The target was the nickel-type superoxide dismutase maturation protease from Streptomyces.

Target sequence: MTEQGREPRALFGVAEVTGPSMYPTLRHGDQLLVHYGAEVKAGDVAVLRHPLQQDLLIVKRLVERREDGWWVLGDNPGAEGDSRVFGTVPHELLLGRVRGRYRPFAEDQRSVRGLVSWAVSAVRPVLTDRSASRRLRAR

Starting minibinder sequence: MFSQAREYVDRGDRFGLRAFFAAMTPEERERVRDRAEREAGESEAAALAFLIFAVLIREVDREERQ

Predicted structure:
């Protein structure tokens, strides 16, 4: 007997980046592959509900795990809409890990390079980066 | 239909893939998207293929409604 699965709660989804907080890692308009319910660690990029406006989804890097949730930062040093403003994001507001991003590029697939470049040019994994976590712990 | 769509991804042919989706009915696109979603956990390549399919199918669906 096969269960109908989690159709309303898909394991993967797509979300769009708005705003500059994750520049240069992510740019406004990027389409993100979200792995819902995935285990996360410091340095991962995640989609979360904003703790003060929980209908609003945000994308931030997970910097430090705390007992009550995650300390999160945007990758853009010039933007401040993250834990520096709203503090720790509770664990239950973390929705999923960002695995990859799709970005349309000016050089489209008309060339011979297009035969081998889809992962390099338009679609890339979003990598774990512990630089901000390391800086935080060094304080 | 699904395997043909994956061949476009393997070749890196985004415009060909988009045209391939545009030739489908909305119901066919939904079935392809759903299969890609179910298979996305099998590998990184499958997960990224799902991202590509989902984005392009959404674009095609939106254009048809205009």
């Amino acid at each position: 007997m096969t269960e109908q699965g989690r159709e309303p709660r898909a394991l993967f989804g797509v979300a769009e980046v708005t705003g500059p907080s994750m520049y240069p890692t992510l740019r406004h308009g990027d389409q993100l592959l979200v792995h819902y319910g995935a285990e996360v660690k410091a340095g991962d990029v995640a989609v979360l509900r904003h703790p003060l406006q929980q209908d609003l989804l945000i994308v931030k890097r997970l910097v430090e795990r705390r007992e009550d949730g995650w300390w999160v930062l945007g990758d853009n040093p010039g933007a401040e809409g993250d834990s520096r403003v709203f503090g720790t994001v509770p664990h239950e507001l973390l929705l999923g890990r960002v695995r990859g991003r799709y970005r349309p590029f000016a050089e489209d697939q008309r060339s011979v390079r297009g035969l081998v470049s889809w992962a390099v040019s338009a679609v890339r994994p979003v990598l774990t980066d512990r630089s901000a976590s390391r800086r935080l712990r060094a304080r | 239909m699904f395997s043909q769509a994956r061949e476009y991804v393997d070749r890196g042919d985004r415009f060909g893939l988009r045209a391939f989706f545009a030739a489908m009915t909305p119901e066919e696109r939904e079935r392809v998207r759903d299969r890609a979603e179910r298979e996305a956990g099998e590998s990184e390549a499958a997960a990224l293929a799902f991202l590509i399919f989902a984005v392009l199918i959404r674009e095609v669906d939106r254009e048809e409604r205009q």

All structures were modeled, and the effects on binding were estimated from them without experimental testing.

Round 1 introduced A40F in binder helix 3, where Ala40 rested against target Phe12. The mutation was predicted to weaken binding, and the starting design remained the parent sequence. The variant could not be placed reliably on the target, perhaps because the space beside Phe12 accommodated little more than a methyl group.

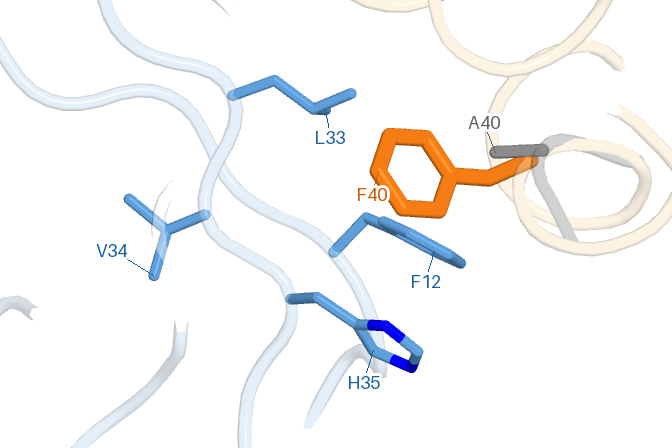
A40F overlaid on the parent pose near target Phe12 and Leu33, with the old side chain gray, the new one orange and target residues blue. Dashes in these pictures mark polar contacts in a single prediction; a bond that most other predictions lack is treated as absent in the text.

In round 2, D10V replaced a helix 1 aspartate that had no persistent target contact. Predicted binding was essentially unchanged, and the parent sequence was kept. Val10 also failed to engage the target, and a lost contact between binder Phe50 and target Val14 carried no evident cost.

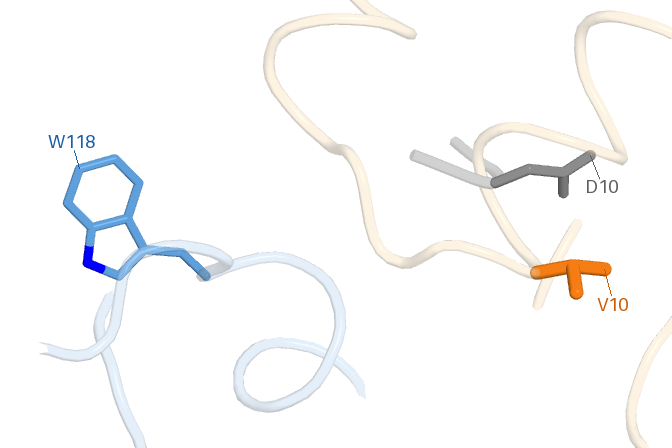
D10V shown with target Trp118.

Round 3 tested R11F, at a helix 1 arginine that only grazed target Leu115. The calculation strongly disfavored it, and Arg11 was retained. No dependable binding mode emerged, and the marginal original contact did not explain so large an effect.

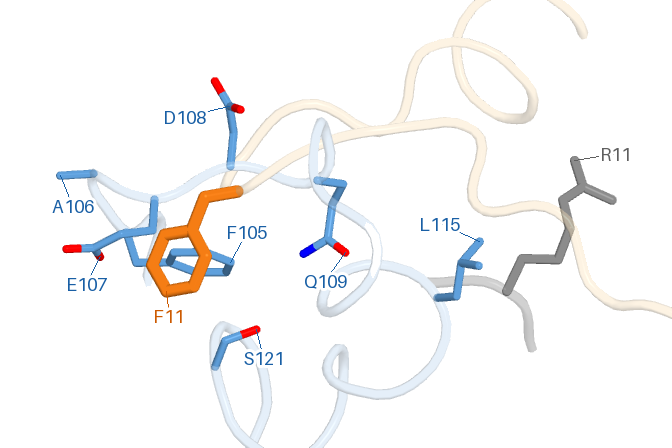
R11F overlaid on the parent pose near target Phe105, Glu107, Asp108 and Leu115.

Round 4 made L51V in helix 4, where Leu51 lay against target strand residues Val14, Gln31, Leu33, Arg101 and Tyr102. The variant was predicted to bind worse and was set aside. Its placement was uncertain, but the shorter, β-branched valine plausibly could not span this patch.

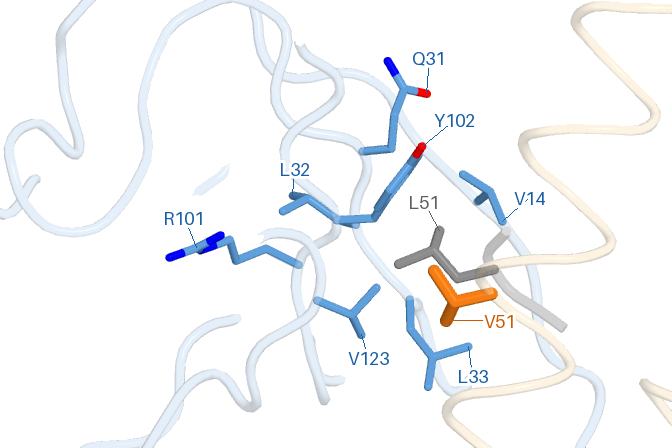
L51V among target Val14, Gln31, Leu33, Arg101 and Tyr102.

In round 5, L51M exchanged the same leucine for a longer, unbranched side chain. Predicted binding was reduced, so Leu51 stayed. The model gave no well-defined complex, suggesting that hydrophobicity alone could not substitute for the shape of leucine.

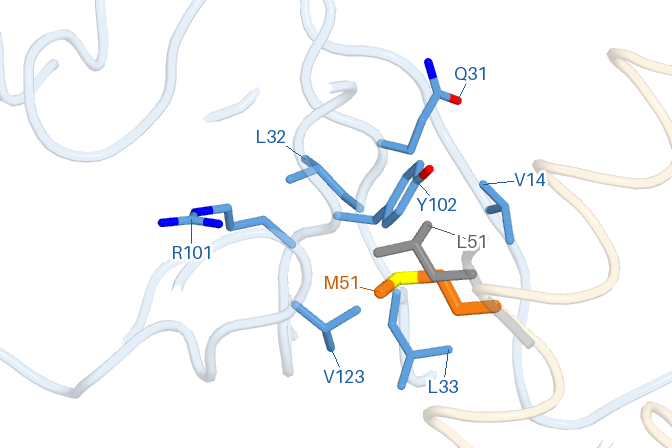
L51M among target Val14, Leu33, Arg101 and Tyr102.

Round 6 placed lysine at this site with L51K. The mutation was predicted to weaken binding greatly and was dropped. The binder's orientation was again unresolved; burying a charge against target Val14 and Leu33 probably added to the penalty of a poor fit.

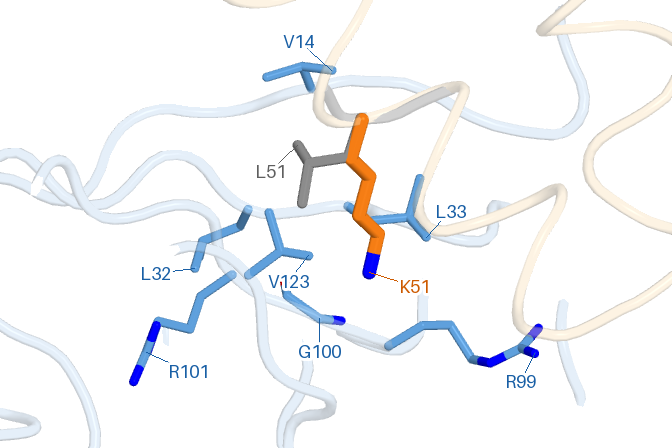
L51K overlaid on the parent pose near target Val14, Leu33, Arg99 and Arg101.

Round 7 combined E7V+E37F. Binder Glu7 in helix 1 had no lasting target contact, whereas Glu37 in helix 3 touched target loop residue Ala10. The pair was computed to be unfavorable and was not kept. With no trustworthy complex and both mutations made together, neither could be assigned the loss.

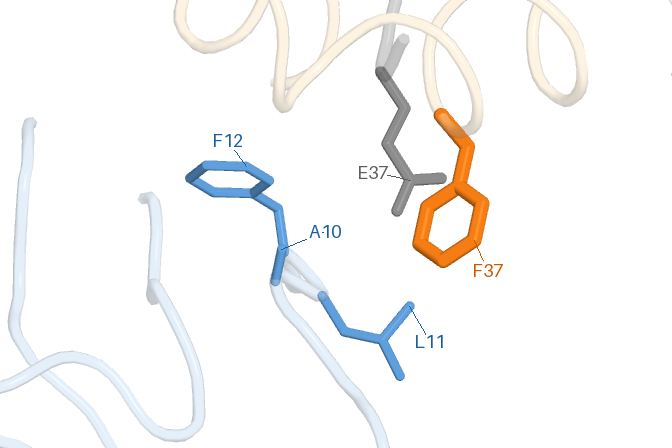
E37F beside target Ala10, Leu11 and Phe12.

In round 8, I52M altered a helix 4 isoleucine that contacted target Tyr102, Trp118 and Val123. Predicted binding stayed about the same, and the parent sequence was retained. Met52 kept only Val123, and binder Phe50 lost target Gly13 and Val14. New contacts from binder Leu48 to target Pro125 and from binder Leu51 to target Gly100 may have compensated.

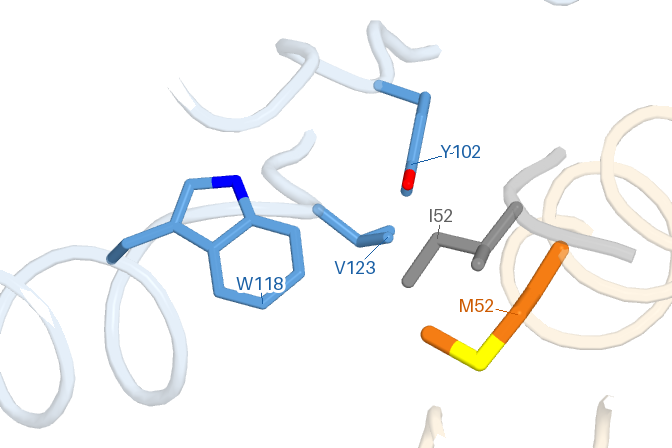
I52M beside target Tyr102, Trp118 and Val123.

Round 9 introduced E37H, replacing the glutamate that touched target Ala10. This mutation was favored by the calculation and entered the parent sequence. His37 lay against target Phe12 and formed a hydrogen bond to its backbone. The imidazole likely suited this loop by offering both a flat packing surface and a polar nitrogen for an accessible peptide group.

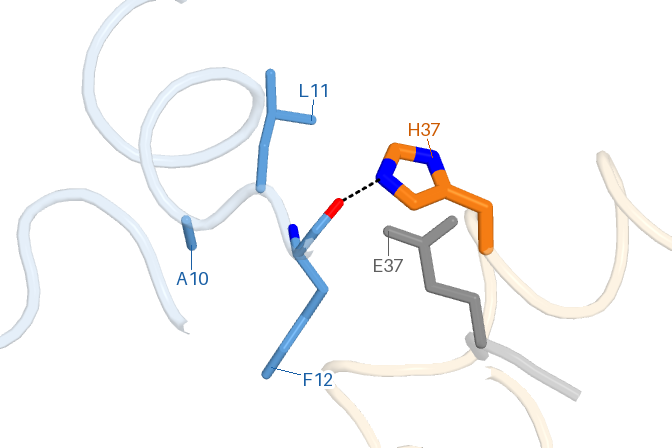
E37H beside target Ala10, Leu11 and Phe12.

Round 10 tested S3E+L48M. Ser3 in helix 1 had no stable partner on the target, while Leu48 in helix 4 contacted target Val123. Predicted binding was improved, and both mutations were carried forward. Glu3 remained unengaged, whereas Met48 kept Val123 and also reached target Gly100. A flexible methionine could plausibly cover the strand surface left open by glycine, although its contribution was not separated from that of Glu3.

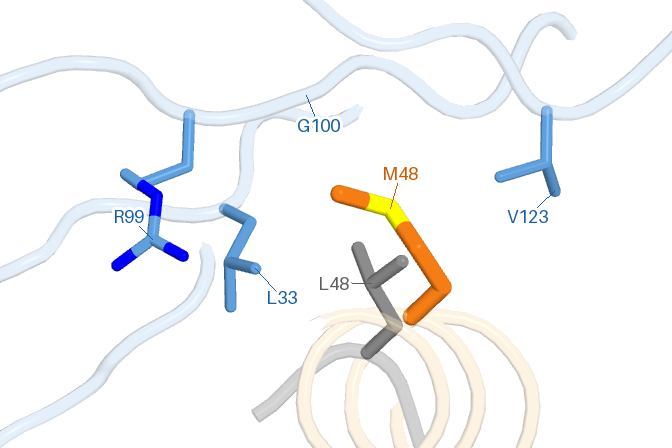
L48M near target Leu33, Arg99, Gly100 and Val123.

In round 11, V55Q+R62H changed helix 4, where Val55 sat against target Gln31 and Tyr102 and Arg62 had no consistent contact. The variant was predicted to bind much worse and was discarded. It adopted no reliable pose. A polar glutamine may have disrupted packing against the Tyr102 ring, but an effect of His62 could not be excluded.

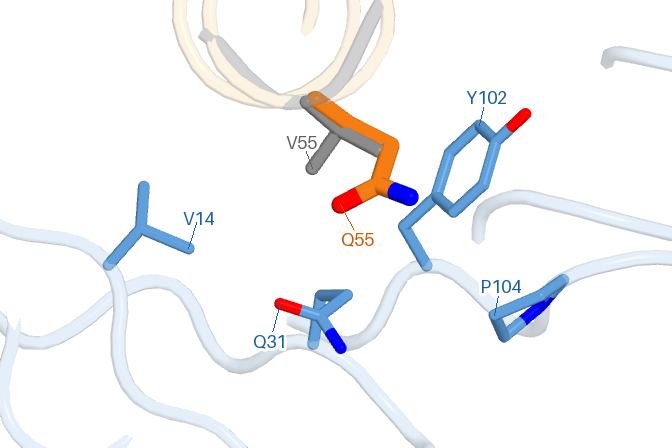
V55Q overlaid on the parent pose near target Val14, Gln31 and Tyr102.

Round 12 made F15D in helix 2, at a phenylalanine without sustained target contact. The mutation was predicted to strengthen binding and joined the parent sequence. Asp15 had no steady partner either, but binder Leu56 gained contact with target Trp118, while binder Arg14 lost a hydrogen bond to target Tyr102. The benefit was therefore probably indirect, perhaps arising from altered packing around Trp118.

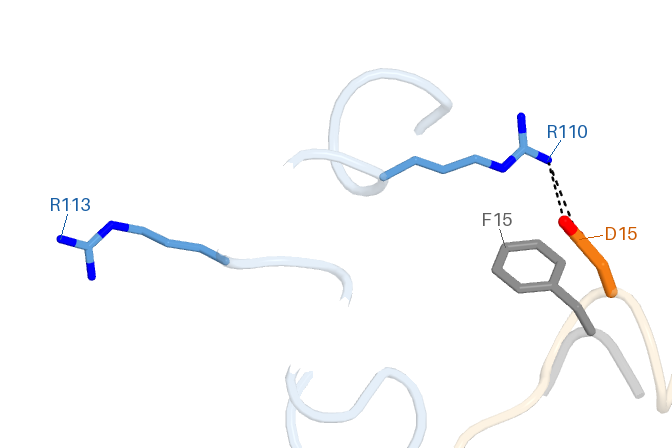
F15D shown with target Arg110 and Arg113.

Round 13 returned to the alanine beside target Phe12 with A40R. It was computed to be highly unfavorable, and Ala40 was kept. No convincing complex was obtained. Because both phenylalanine and arginine fared poorly here, bulk was the likeliest shared cause, with charge a possible further burden.

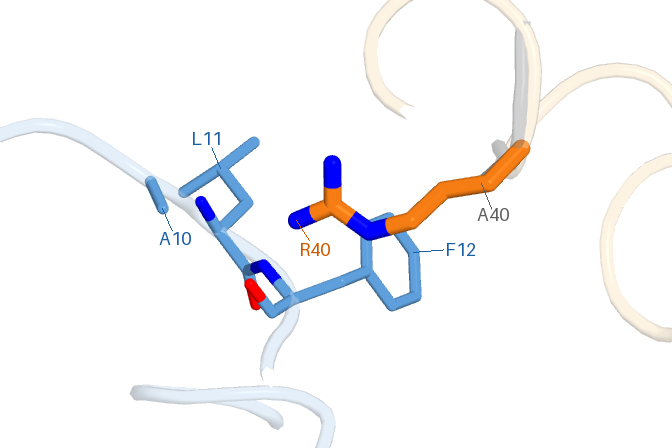
A40R overlaid on the parent pose near target Ala10, Leu11 and Phe12.

In round 14, H37R replaced the histidine that, in the current parent sequence, touched target Ala10 and Phe12 and hydrogen-bonded to the Phe12 backbone. Predicted binding was sharply reduced, so His37 remained. Arg37 preserved only the Ala10 contact. Although arginine can donate hydrogen bonds, its long side chain apparently could not reproduce the geometry of the compact ring.

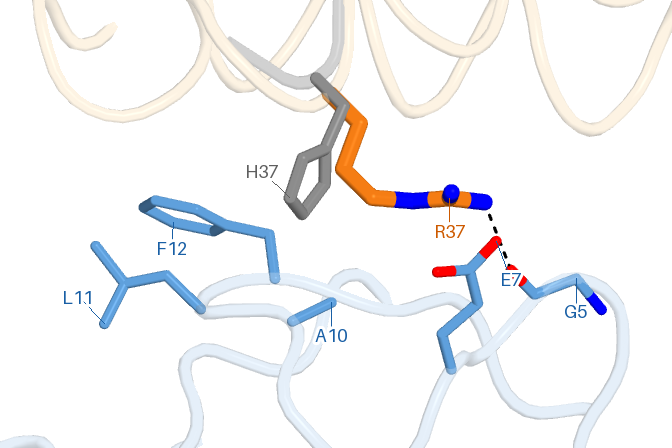
H37R near target Glu7, Ala10, Leu11 and Phe12.

Round 15 applied E7V+D15F to two binder residues that lacked regular target contacts. The calculation disfavored the pair, leaving the parent sequence as it was. Val7 found no stable partner, Phe15 only brushed target Trp118, and binder Leu56 lost its contact with that tryptophan. This mirrored round 12 and suggested that Phe15 interfered with Leu56 packing, though Val7 may also have contributed.

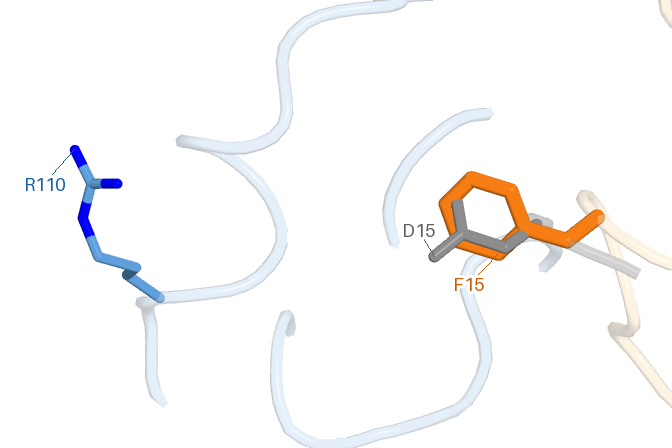
D15F shown with target Arg110.

Round 16 retested L51M in the updated parent sequence, where Leu51 contacted target Val14, Leu33, Arg101 and Tyr102. The variant was predicted to bind far worse and was not adopted. Met51 kept the other partners but traded Val14 for target Gly100, and binder Leu56 separated from target Trp118. Leucine may thus have both filled its own site and helped seat the rest of helix 4.

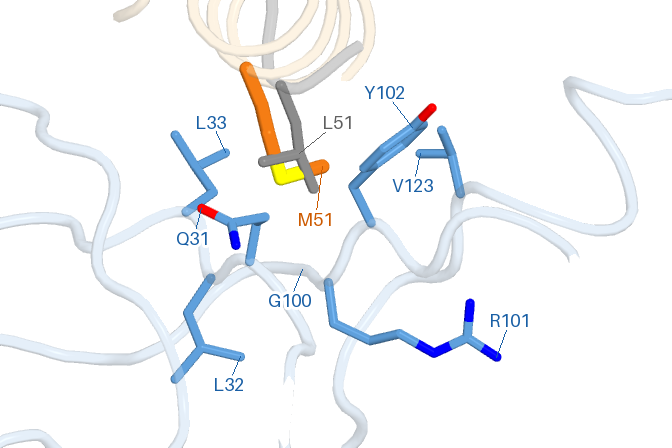
L51M among target Leu33, Gly100, Arg101 and Tyr102.

The highest-ranked design of the series carried S3E+F15D+E37H+L48M and was predicted to bind far better than the starting design.

Final minibinder sequence: MFEQAREYVDRGDRDGLRAFFAAMTPEERERVRDRAHREAGESEAAAMAFLIFAVLIREVDREERQ

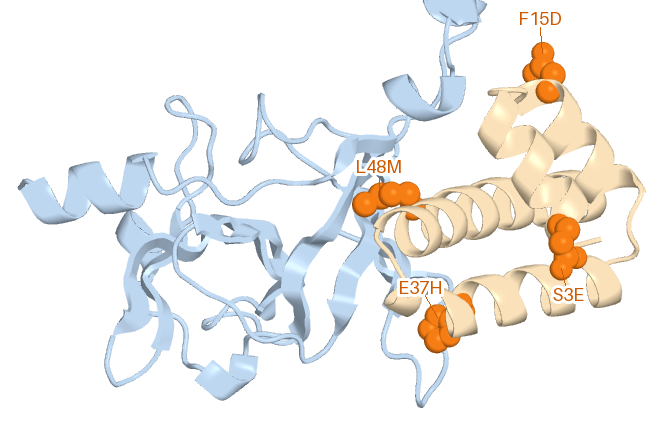
The final complex, with the target pale blue, the binder pale orange and side chains that differ from the start as orange spheres.

Overall, the predictions favored a binder that laid a hydrophobic face of helix 4 across the target's strands. At its center, Leu51 met target Val14, Leu33, Arg101 and Tyr102, and leucine was preferred to valine, methionine and lysine. Around it, Phe50 covered target Phe12, Val14 and Leu33; Met48 reached target Gly100, Val123 and Pro125; and Val55 met target Gln31 and Tyr102. Binder Ile52 and Leu56 engaged target Trp118, with methionine tolerated at position 52. Helix 3 was best matched to the target's Phe12 loop by a small residue at position 40 and a backbone-binding histidine at position 37, while helix 2 fared better with aspartate than phenylalanine at position 15.

Charged binder residues completed the modeled interface, although none of the following was varied alone. Arg14 lay against target Phe105 and Trp118, Glu44 formed a salt bridge with target Arg99, Arg58 hydrogen-bonded to target Gln4 and Gln31, and Arg62 also bonded to Gln4. The calculations argued against replacing binder Leu51, adding bulk at position 40, placing arginine at position 37 or phenylalanine at position 11, and introducing the pairs E7V+E37F or V55Q+R62H.